# A nanobody interface on a DUF4376 domain-containing protein

The target, a DUF4376 domain-containing protein from Paracoccaceae, has the sequence: MSKTGRPGRRDEVDEERDRRITAGFTFQGHVFDCDAASRQNISGAATLAIGAMASGALAGDLRWHGAADDFAWLSQNNAAVPMDSQTVFAFGAAAAEHVRLHVFAARVVKDMALIPNDYQDDSYWPS

The starting binder is a nanobody of 112 residues: EVQLVESGGGLVQAGGSLRLSCVASGIQAHTVTQAWYRQPPGNERDWVATIFQMTLANADSVKGRFTVSRDNAKNTLYLQMNSLEPEDTATYYCWDDFEQIWGQGTLVTVSS

The two are predicted to dock like this:
Amino acid sequence: MSKTGRPGRRDEVDEERDRRITAGFTFQGHVFDCDAASRQNISGAATLAIGAMASGALAGDLRWHGAADDFAWLSQNNAAVPMDSQTVFAFGAAAAEHVRLHVFAARVVKDMALIPNDYQDDSYWPS
Amino acid sequence: EVQLVESGGGLVQAGGSLRLSCVASGIQAHTVTQAWYRQPPGNERDWVATIFQMTLANADSVKGRFTVSRDNAKNTLYLQMNSLEPEDTATYYCWDDFEQIWGQGTLVTVSS
């Protein structure tokens, strides 16, 4: 049985996946960065938010992180988006889901009998 | 205007089970963060569980015993409570993080 995909094309699909992941994701009407550093920072914040909830932080509290200022995250357009601990939990889940959906979309394309020349078309990818 | 109404509370013997419901009026069923909190008599309101899409988190004290879930078609948040202990006695509140509102609460009493 001959292989119908080509090694260079599978790498190109992975590159398209990564380009789309790092372009950012939408959460609550804002677009946020999703490069590797951003994902590490978001994961850390989500971990701290869960810890804060477990330690008595109430939903709606914007100072769950223990500082004098309201907790906020900067969108790609530099809007400061306030986030309580429940929102930060959801934000971390949304970032992870953005990555997950792109990883599986790339897998579907790479498993086709012939990887289509138009693999970059939006129809293959999560919005 | 959105309102949250909890139901399903009551008196139950230790080891028993209850399922709490939280029905939201006027909320669109999609990517909404919702949570359960509980307030034991004379104590602070404590976090129990949170759900956003398919992602869940639970307080250590309820892990393995309580399960949060959501039926988007019914716009309803659930808390399935199993292996109930007297320490689970509390008023249980639901929270909608998008609307930033609490429900009125439903009382759960676990007798020994």

Residues are numbered sequentially along each chain, without an antibody numbering scheme. On the target, the site comprises a helical stretch from Gln86 to Ala94, the neighbouring Phe27 and Asp84, and a second helix whose Met53 and Ala54 lead into the loop from Ala57 to Gly60. The binder's CDR1 and CDR2 lie against the first helix, its framework covers the second helix and the loop, and CDR3 reaches between them.

All structures and effects described here are computed predictions for the interface, and none has been measured. Each mutant is compared with the parent sequence, meaning the best design up to that point.

## CDR2 and CDR3 along the target's Gln86 helix

The first mutant is T55I/L56V/D97K. Binder Thr55 rests on target Phe89 and Ala93, and binder Leu56 grazes Phe89. Binder Asp97 lies against target Gln86 and Thr87 and hydrogen-bonds to Thr87, close to the like charge of target Asp84. With these swaps, the predicted affinity for the target falls sharply. No reliable binding arrangement emerges, so although lysine would complement Asp84 in charge, its effect cannot be separated from the others.

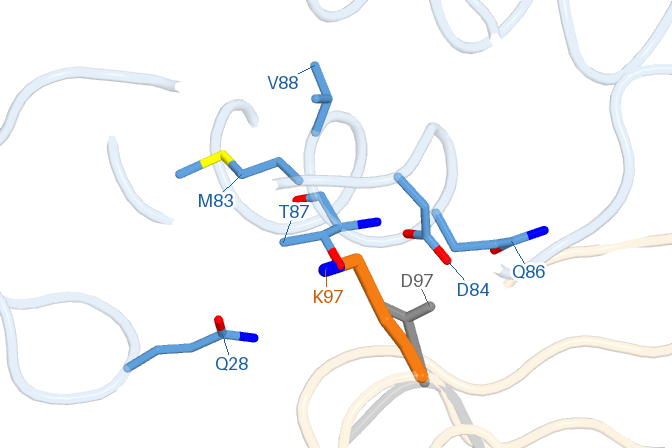
D97K overlaid on the parent's pose near target Asp84, Gln86 and Thr87, with the old side chain in gray, the new one in orange and target residues in blue. Each close-up shows one of several predicted models, with close polar atoms joined by dashes; a bond that most other predictions lack is treated as absent in the text.

In T33S/T50L/F52L, three binder residues facing the helix change. Thr33 touches target Gln86 and Ala90, Thr50 hydrogen-bonds to target Gln86 and meets Phe89, and Phe52 covers target Phe27, Ala90, Ala93 and Ala94. Binding is expected to decrease greatly relative to the parent sequence. The complex cannot be modelled with confidence. Losing a hydroxyl at 50 or a broad ring at 52 could each contribute.

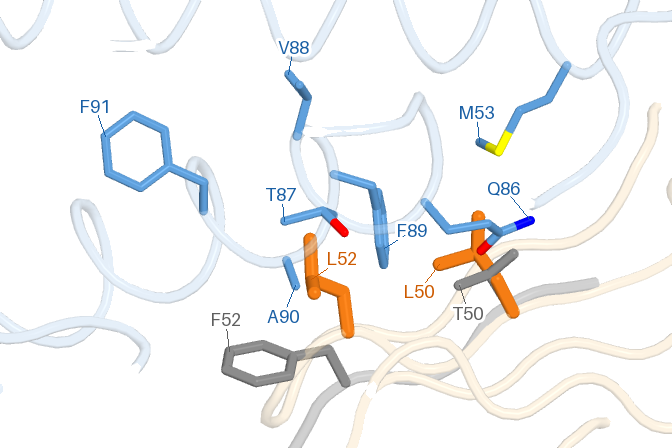
F52L and T50L overlaid on the parent's pose beside target Gln86, Phe89 and Ala90.

D97E lengthens the binder side chain at target Gln86 and Thr87 by one methylene. With it in place, the modelled binder appears to underperform the parent sequence by a wide margin, and its placement becomes uncertain. Since the charge is unchanged, the position probably demands a particular reach and hydrogen-bond geometry.

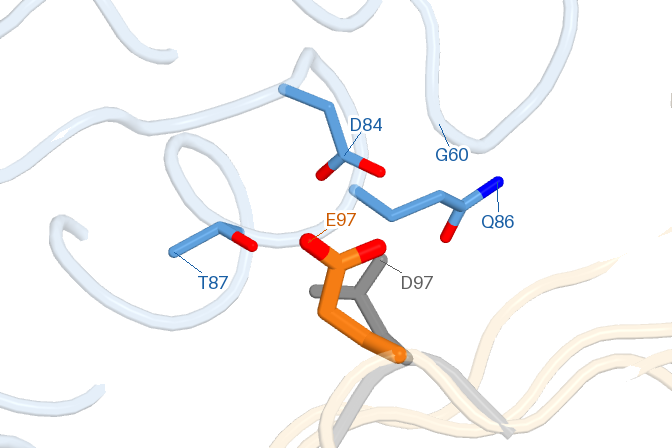
D97E overlaid on the parent's pose among target Gly60, Asp84, Gln86 and Thr87.

F52Y/A57V adds a hydroxyl to the binder ring over target Phe27, Ala90, Ala93 and Ala94, and enlarges binder Ala57, which touches target Phe89. This mutant is predicted to bind more strongly and becomes the parent sequence. Tyr52 and Val57 keep those contacts, while binder Tyr37 gains a hydrogen bond to the backbone of the target's own Ala57. The ring still suits the flat, alanine-rich surface, and valine may fill the space beside Phe89 better, but neither swap can be credited alone.

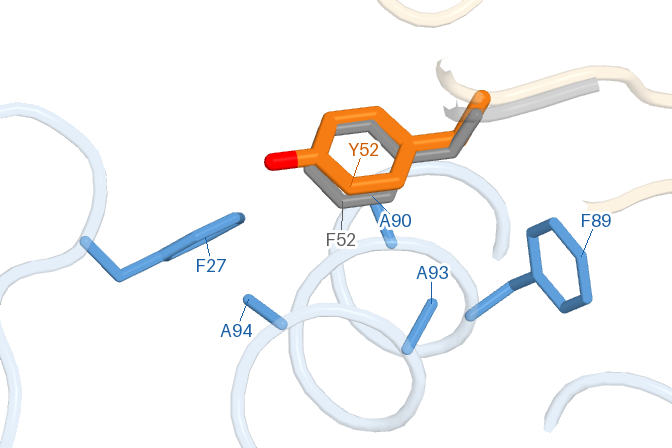
F52Y against target Phe27, Phe89, Ala90, Ala93 and Ala94.

T55L/D97Y replaces binder Thr55, on target Phe89 and Ala93, and binder Asp97, bonded to target Thr87. The pair may render the binder far less potent at binding the target, according to the prediction. No dependable complex is found. A bulky ring at 97 plausibly fits poorly where even glutamate is unfavourable, though leucine may share the blame.

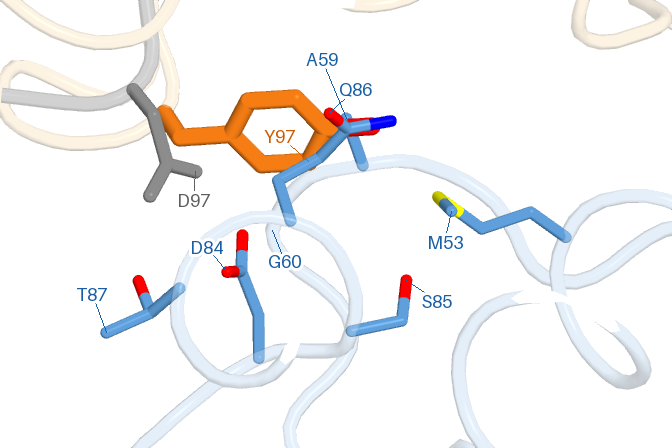
D97Y overlaid on the parent's pose near target Gly60, Asp84, Gln86 and Thr87.

## CDR1 and the margins of the binding surface

T33I/Q53E/T55A alters binder Thr33, against target Gln86 and Ala90, binder Gln53, which has no lasting contact, and binder Thr55, against target Phe89 and Ala93. With these swaps, the computed affinity rises, and all three are carried forward. Ile33 keeps the same partners, Glu53 stays clear of the target, and Ala55 retains only Phe89. A more hydrophobic side chain may suit the surface at Ala90, although the contacts do not reveal which swap matters.

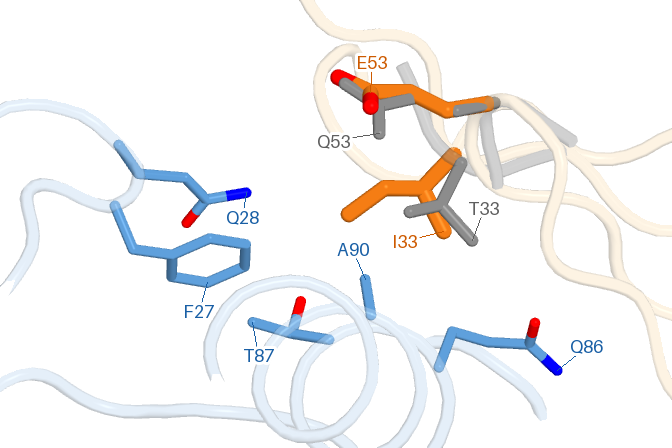
T33I and Q53E, shown with target Phe27, Gln86, Thr87 and Ala90.

Q34L/L56T/D97Q changes binder Gln34, which makes no regular contact, Leu56, at the edge of target Phe89, and Asp97, at target Gln86 and Thr87. Binding is expected to decrease steeply relative to the parent sequence, and the model settles on no clear arrangement. Glutamine shares glutamate's extra length, making position 97 a reasonable suspect.

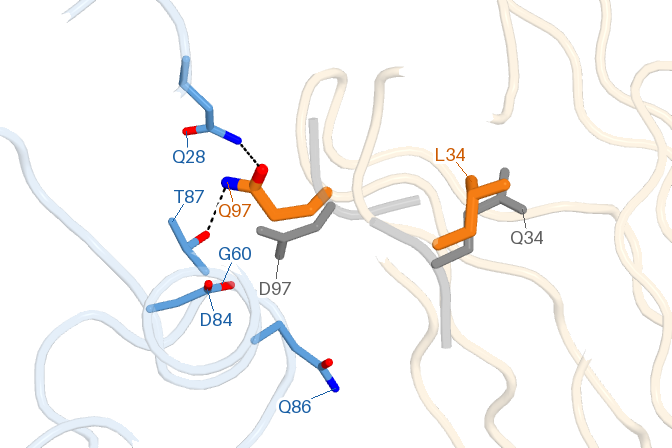
D97Q and Q34L, shown with target Gly60, Asp84, Gln86 and Thr87.

D97Q/Q100K combines that same swap at the Thr87 contact with a change to binder Gln100, which now only brushes target Gly60 and Asp84. With both in place, the binder appears in the model to fall far short of the parent sequence. Its position on the target is again unresolved. Any attraction between the lysine and Asp84 seems insufficient to offset the loss of binder Asp97.

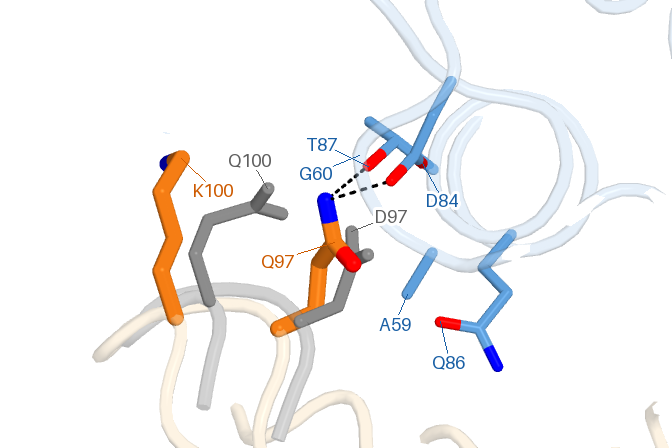
D97Q and Q100K near target Ala59, Gly60, Asp84 and Thr87.

L56T is next evaluated alone, at the binder position that skims target Phe89. This binder is predicted to bind more strongly and becomes the parent sequence. Thr56 touches Phe89 just as lightly, so the contacts do not explain the gain. The result does suggest that the other swaps caused the decline of Q34L/L56T/D97Q.

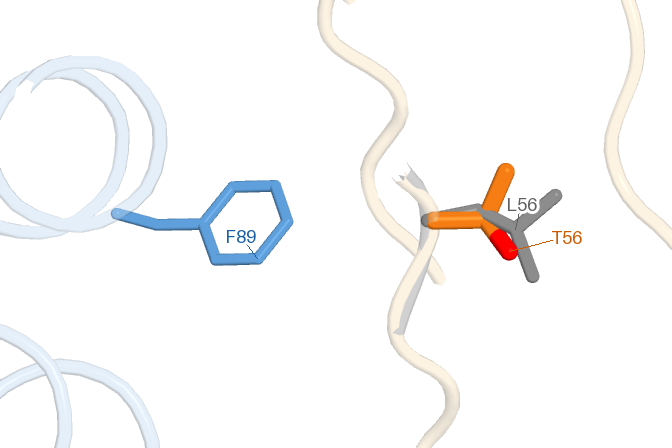
L56T beside target Phe89.

I33V/Y52M trims binder Ile33, on target Gln86 and Ala90, and removes the binder ring covering target Phe27, Ala90, Ala93 and Ala94. The prediction suggests that this may leave the binder much less potent, with no trustworthy docked structure. Flexible methionine may be a poor substitute for a flat aromatic face, an idea consistent with the earlier mutant carrying leucine at 52.

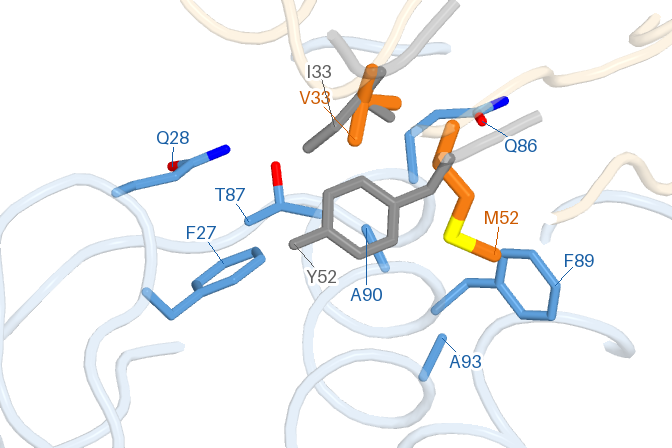
Y52M and I33V, shown with target Phe27, Gln86, Ala90 and Ala93.

## Around the target's Gln86 and Thr87

T31G/Q34L/D97N changes binder Thr31 and Gln34, neither in sustained contact, and binder Asp97, which lies against target Gln86 and bonds to Thr87. With these swaps, the predicted affinity drops markedly. Asn97 hydrogen-bonds to target Asp84 and Thr87 but leaves Gln86. Binder Ile33 picks up target Thr87, and binder Ala55 loses target Phe89. Gly31 and Leu34 stay away from the target, so any effect of theirs is probably indirect, through the shape of CDR1.

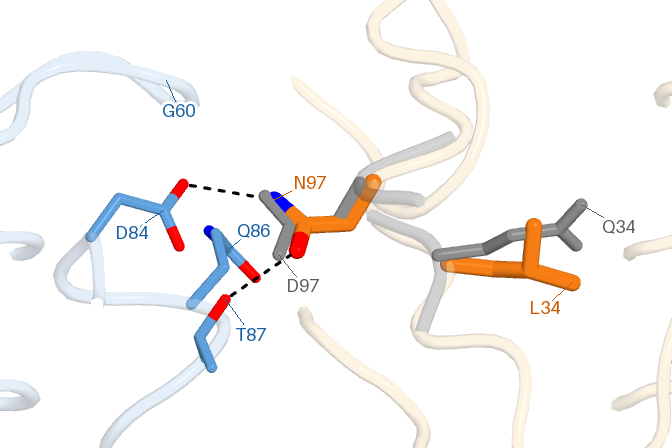
D97N and Q34L, shown with target Gly60, Asp84, Gln86 and Thr87.

T31P/A35N/W95D involves the non-contacting binder Thr31, binder Ala35, which just reaches target Gln86, and binder Trp95, which lies on target Ala59 and Gly60. Binding is expected to decrease substantially, and no convincing complex is obtained. Aspartate could hardly cover the loop as tryptophan does, but proline and asparagine might also disturb the binder's fold.

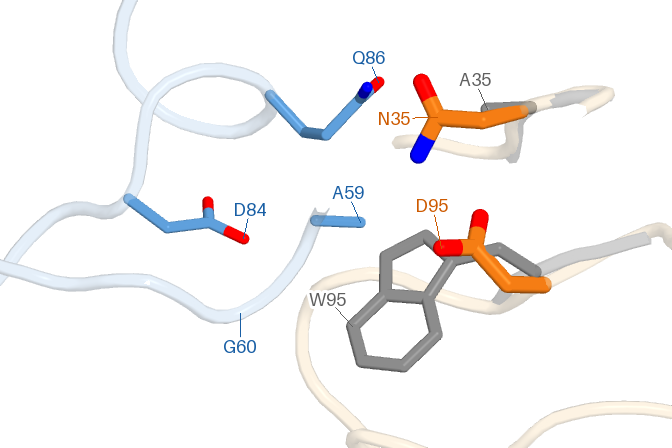
W95D and A35N overlaid on the parent's pose near target Ala59, Gly60, Asp84 and Gln86.

D97A removes the binder carboxylate that bonds to target Thr87 and sits near target Asp84. With it in place, the modelled binder appears to underperform the parent sequence severely and has no well-defined placement. Relief from the like charge apparently does not compensate for losing a polar anchor.

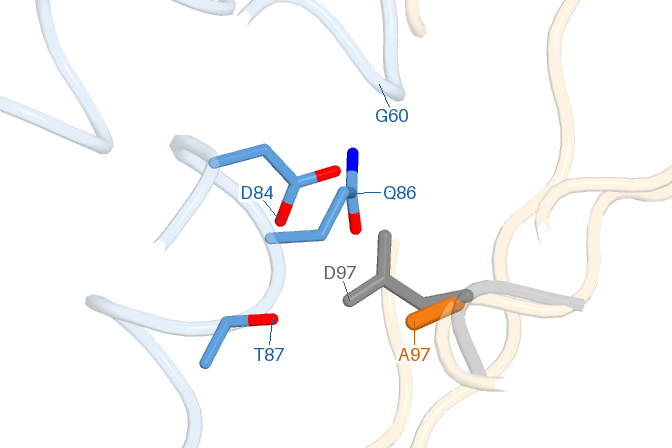
D97A overlaid on the parent's pose among target Gly60, Asp84, Gln86 and Thr87.

N58Y/D97N pairs a swap at binder Asn58, which has no stable target contact, with an amide in place of the carboxylate at target Thr87. This binder is predicted to bind more weakly than the parent sequence. Tyr58 finds no steady partner, while Asn97 again bonds to target Asp84 and Thr87 and gives up Gln86. The more moderate loss hints that the CDR1 swaps added to the cost of T31G/Q34L/D97N.

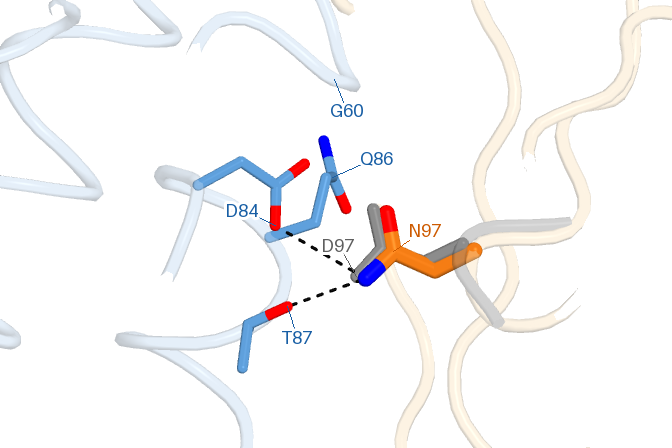
D97N with target Gly60, Asp84, Gln86 and Thr87.

I33V alone shortens the binder side chain on target Gln86 and Ala90. By prediction, it may leave the binder about equally potent, and the parent sequence keeps isoleucine. Val33 holds both contacts, and binder Asp97 regains a hydrogen bond to the backbone of target Thr87. Either branched hydrophobic residue seems adequate, which points to methionine as the main liability in I33V/Y52M.

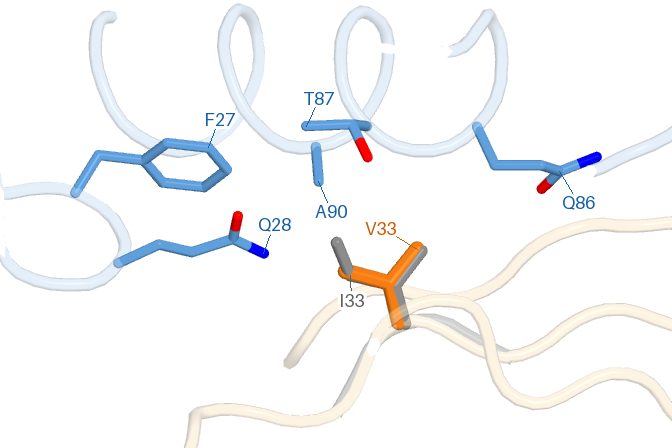
I33V beside target Gln86, Thr87 and Ala90.

T50W replaces binder Thr50, which bonds to target Gln86 and nestles against Phe89. With this swap, the computed affinity falls a long way, and the bound structure cannot be assigned reliably. Like the leucine tried earlier, tryptophan is larger and lacks the hydroxyl, so this position probably calls for a small polar side chain.

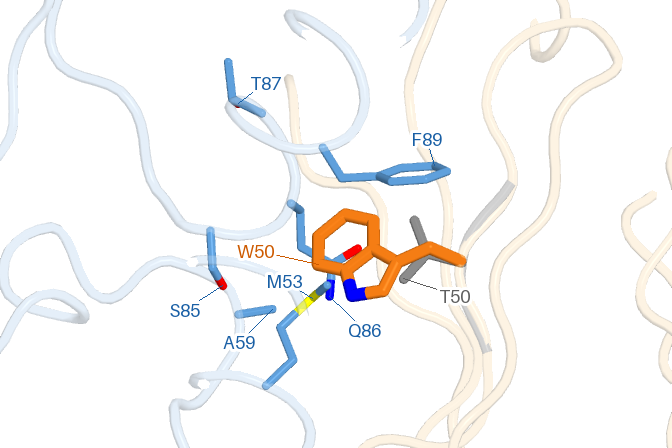
T50W overlaid on the parent's pose among target Met53, Gln86 and Phe89.

## The target's Phe89 patch and Asp84 loop

V57F enlarges binder Val57, which fits against target Ile50 and Phe89. Binding is expected to decrease greatly relative to the parent sequence. Phe57 keeps Phe89 but loses Ile50. Elsewhere, binder Asp97 comes to rest on target Thr87, but binder Tyr37 loses its bond to target Ala57, binder Trp47 leaves target Ala54, and binder Ala55 leaves Phe89. Such scattered changes suggest that the ring is too large and shifts the whole binder.

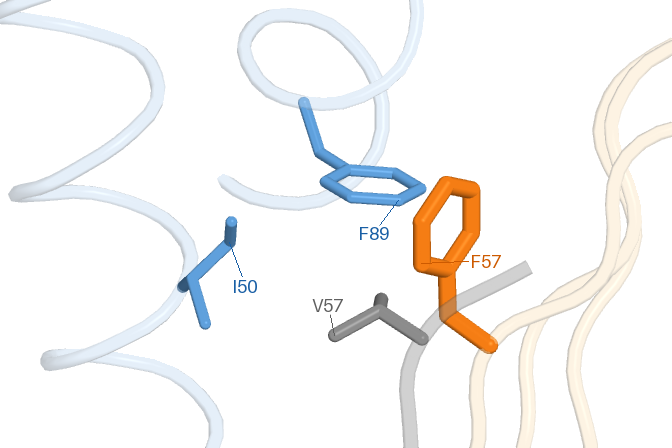
V57F against target Ile50 and Phe89.

T56A/V57I/D97S alters binder Thr56, which grazes target Phe89, Val57, on target Ile50 and Phe89, and Asp97, on target Gln86 and Thr87. With these in place, the binder appears in the model to trail the parent sequence by far. Ala56 and Ile57 preserve their predecessors' contacts, whereas Ser97 has no steady partner. Binder Trp95 moves from target Gly60 to Gln86, binder Ile33 gains target Thr87, and binder Ala55 loses Phe89. Serine may be too short to anchor CDR3, though its role is not isolated.

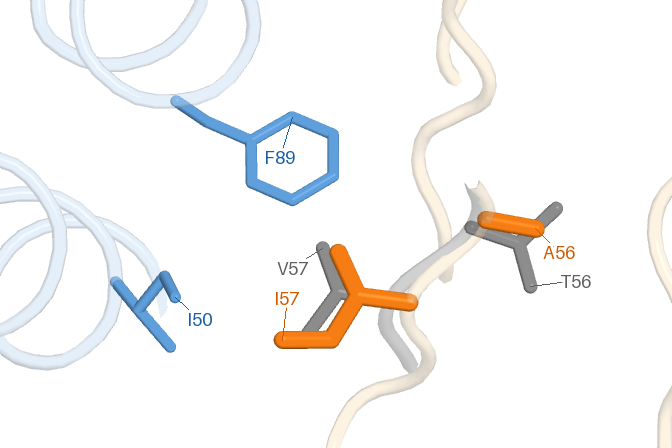
V57I and T56A beside target Ile50 and Phe89.

D97N is evaluated alone, replacing the binder acid that touches target Gln86 and bonds to Thr87 near Asp84. This binder is predicted to bind more weakly than the parent sequence. Asn97 bonds to both Asp84 and Thr87 but no longer lies against Gln86. Keeping aspartate's shape probably makes the loss milder than with glutamate or alanine. Why the acid is preferred beside another acid is not fully explained by the contacts.

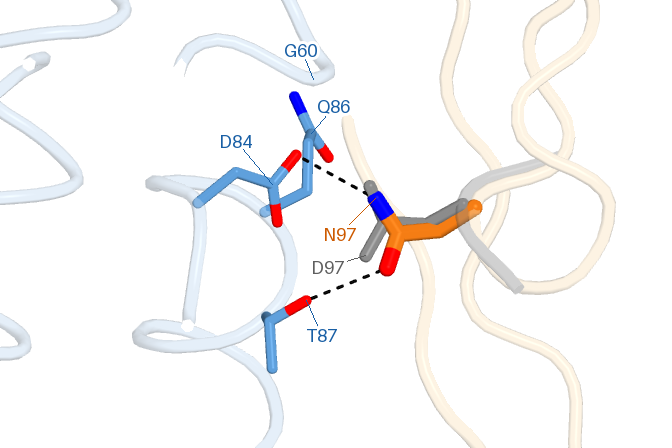
D97N among target Gly60, Asp84, Gln86 and Thr87.

## What the target asks of a binder

The best design overall carries T33I/F52Y/Q53E/T55A/L56T/A57V. Its interface is modelled with confidence, and it is predicted to bind far better than the starting nanobody.

Its sequence is: EVQLVESGGGLVQAGGSLRLSCVASGIQAHTVIQAWYRQPPGNERDWVATIYEMATVNADSVKGRFTVSRDNAKNTLYLQMNSLEPEDTATYYCWDDFEQIWGQGTLVTVSS

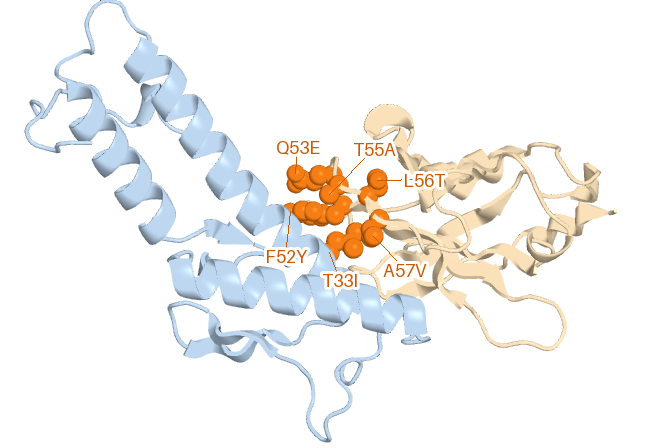
The final complex, with the target in pale blue, the binder in pale orange and the side chains that differ from the start as orange spheres.

Along the target's main helix, the predictions favor an aromatic residue at binder position 52 over target Phe27, Ala90, Ala93 and Ala94, and isoleucine or valine at binder 33 against target Gln86 and Ala90. Around target Phe89 they favor compact side chains: valine at binder 57, which also reaches target Ile50, alanine at 55 and threonine at 56. Only the last of these gains is shown in isolation.

The favored polar anchors are binder Thr50, bonded to target Gln86, and binder Asp97, bonded to target Thr87. Every mutant lacking Asp97 is predicted to bind less well, despite the apparent clash of charges with target Asp84. On the other side of the site, binder Tyr37 bonds to target Gln86 and the loop backbone, binder Trp47 covers target Met53 and Ala54, and binder Arg45, Trp95 and Trp102 lie along the target loop. Of these, only Trp95 is varied, and only alongside other swaps.

The predictions therefore favor keeping these contacts and making modest changes around them, while avoiding bulky rings at binder positions 50 and 57, the loss of the ring at 52, and replacement of the aspartate at 97.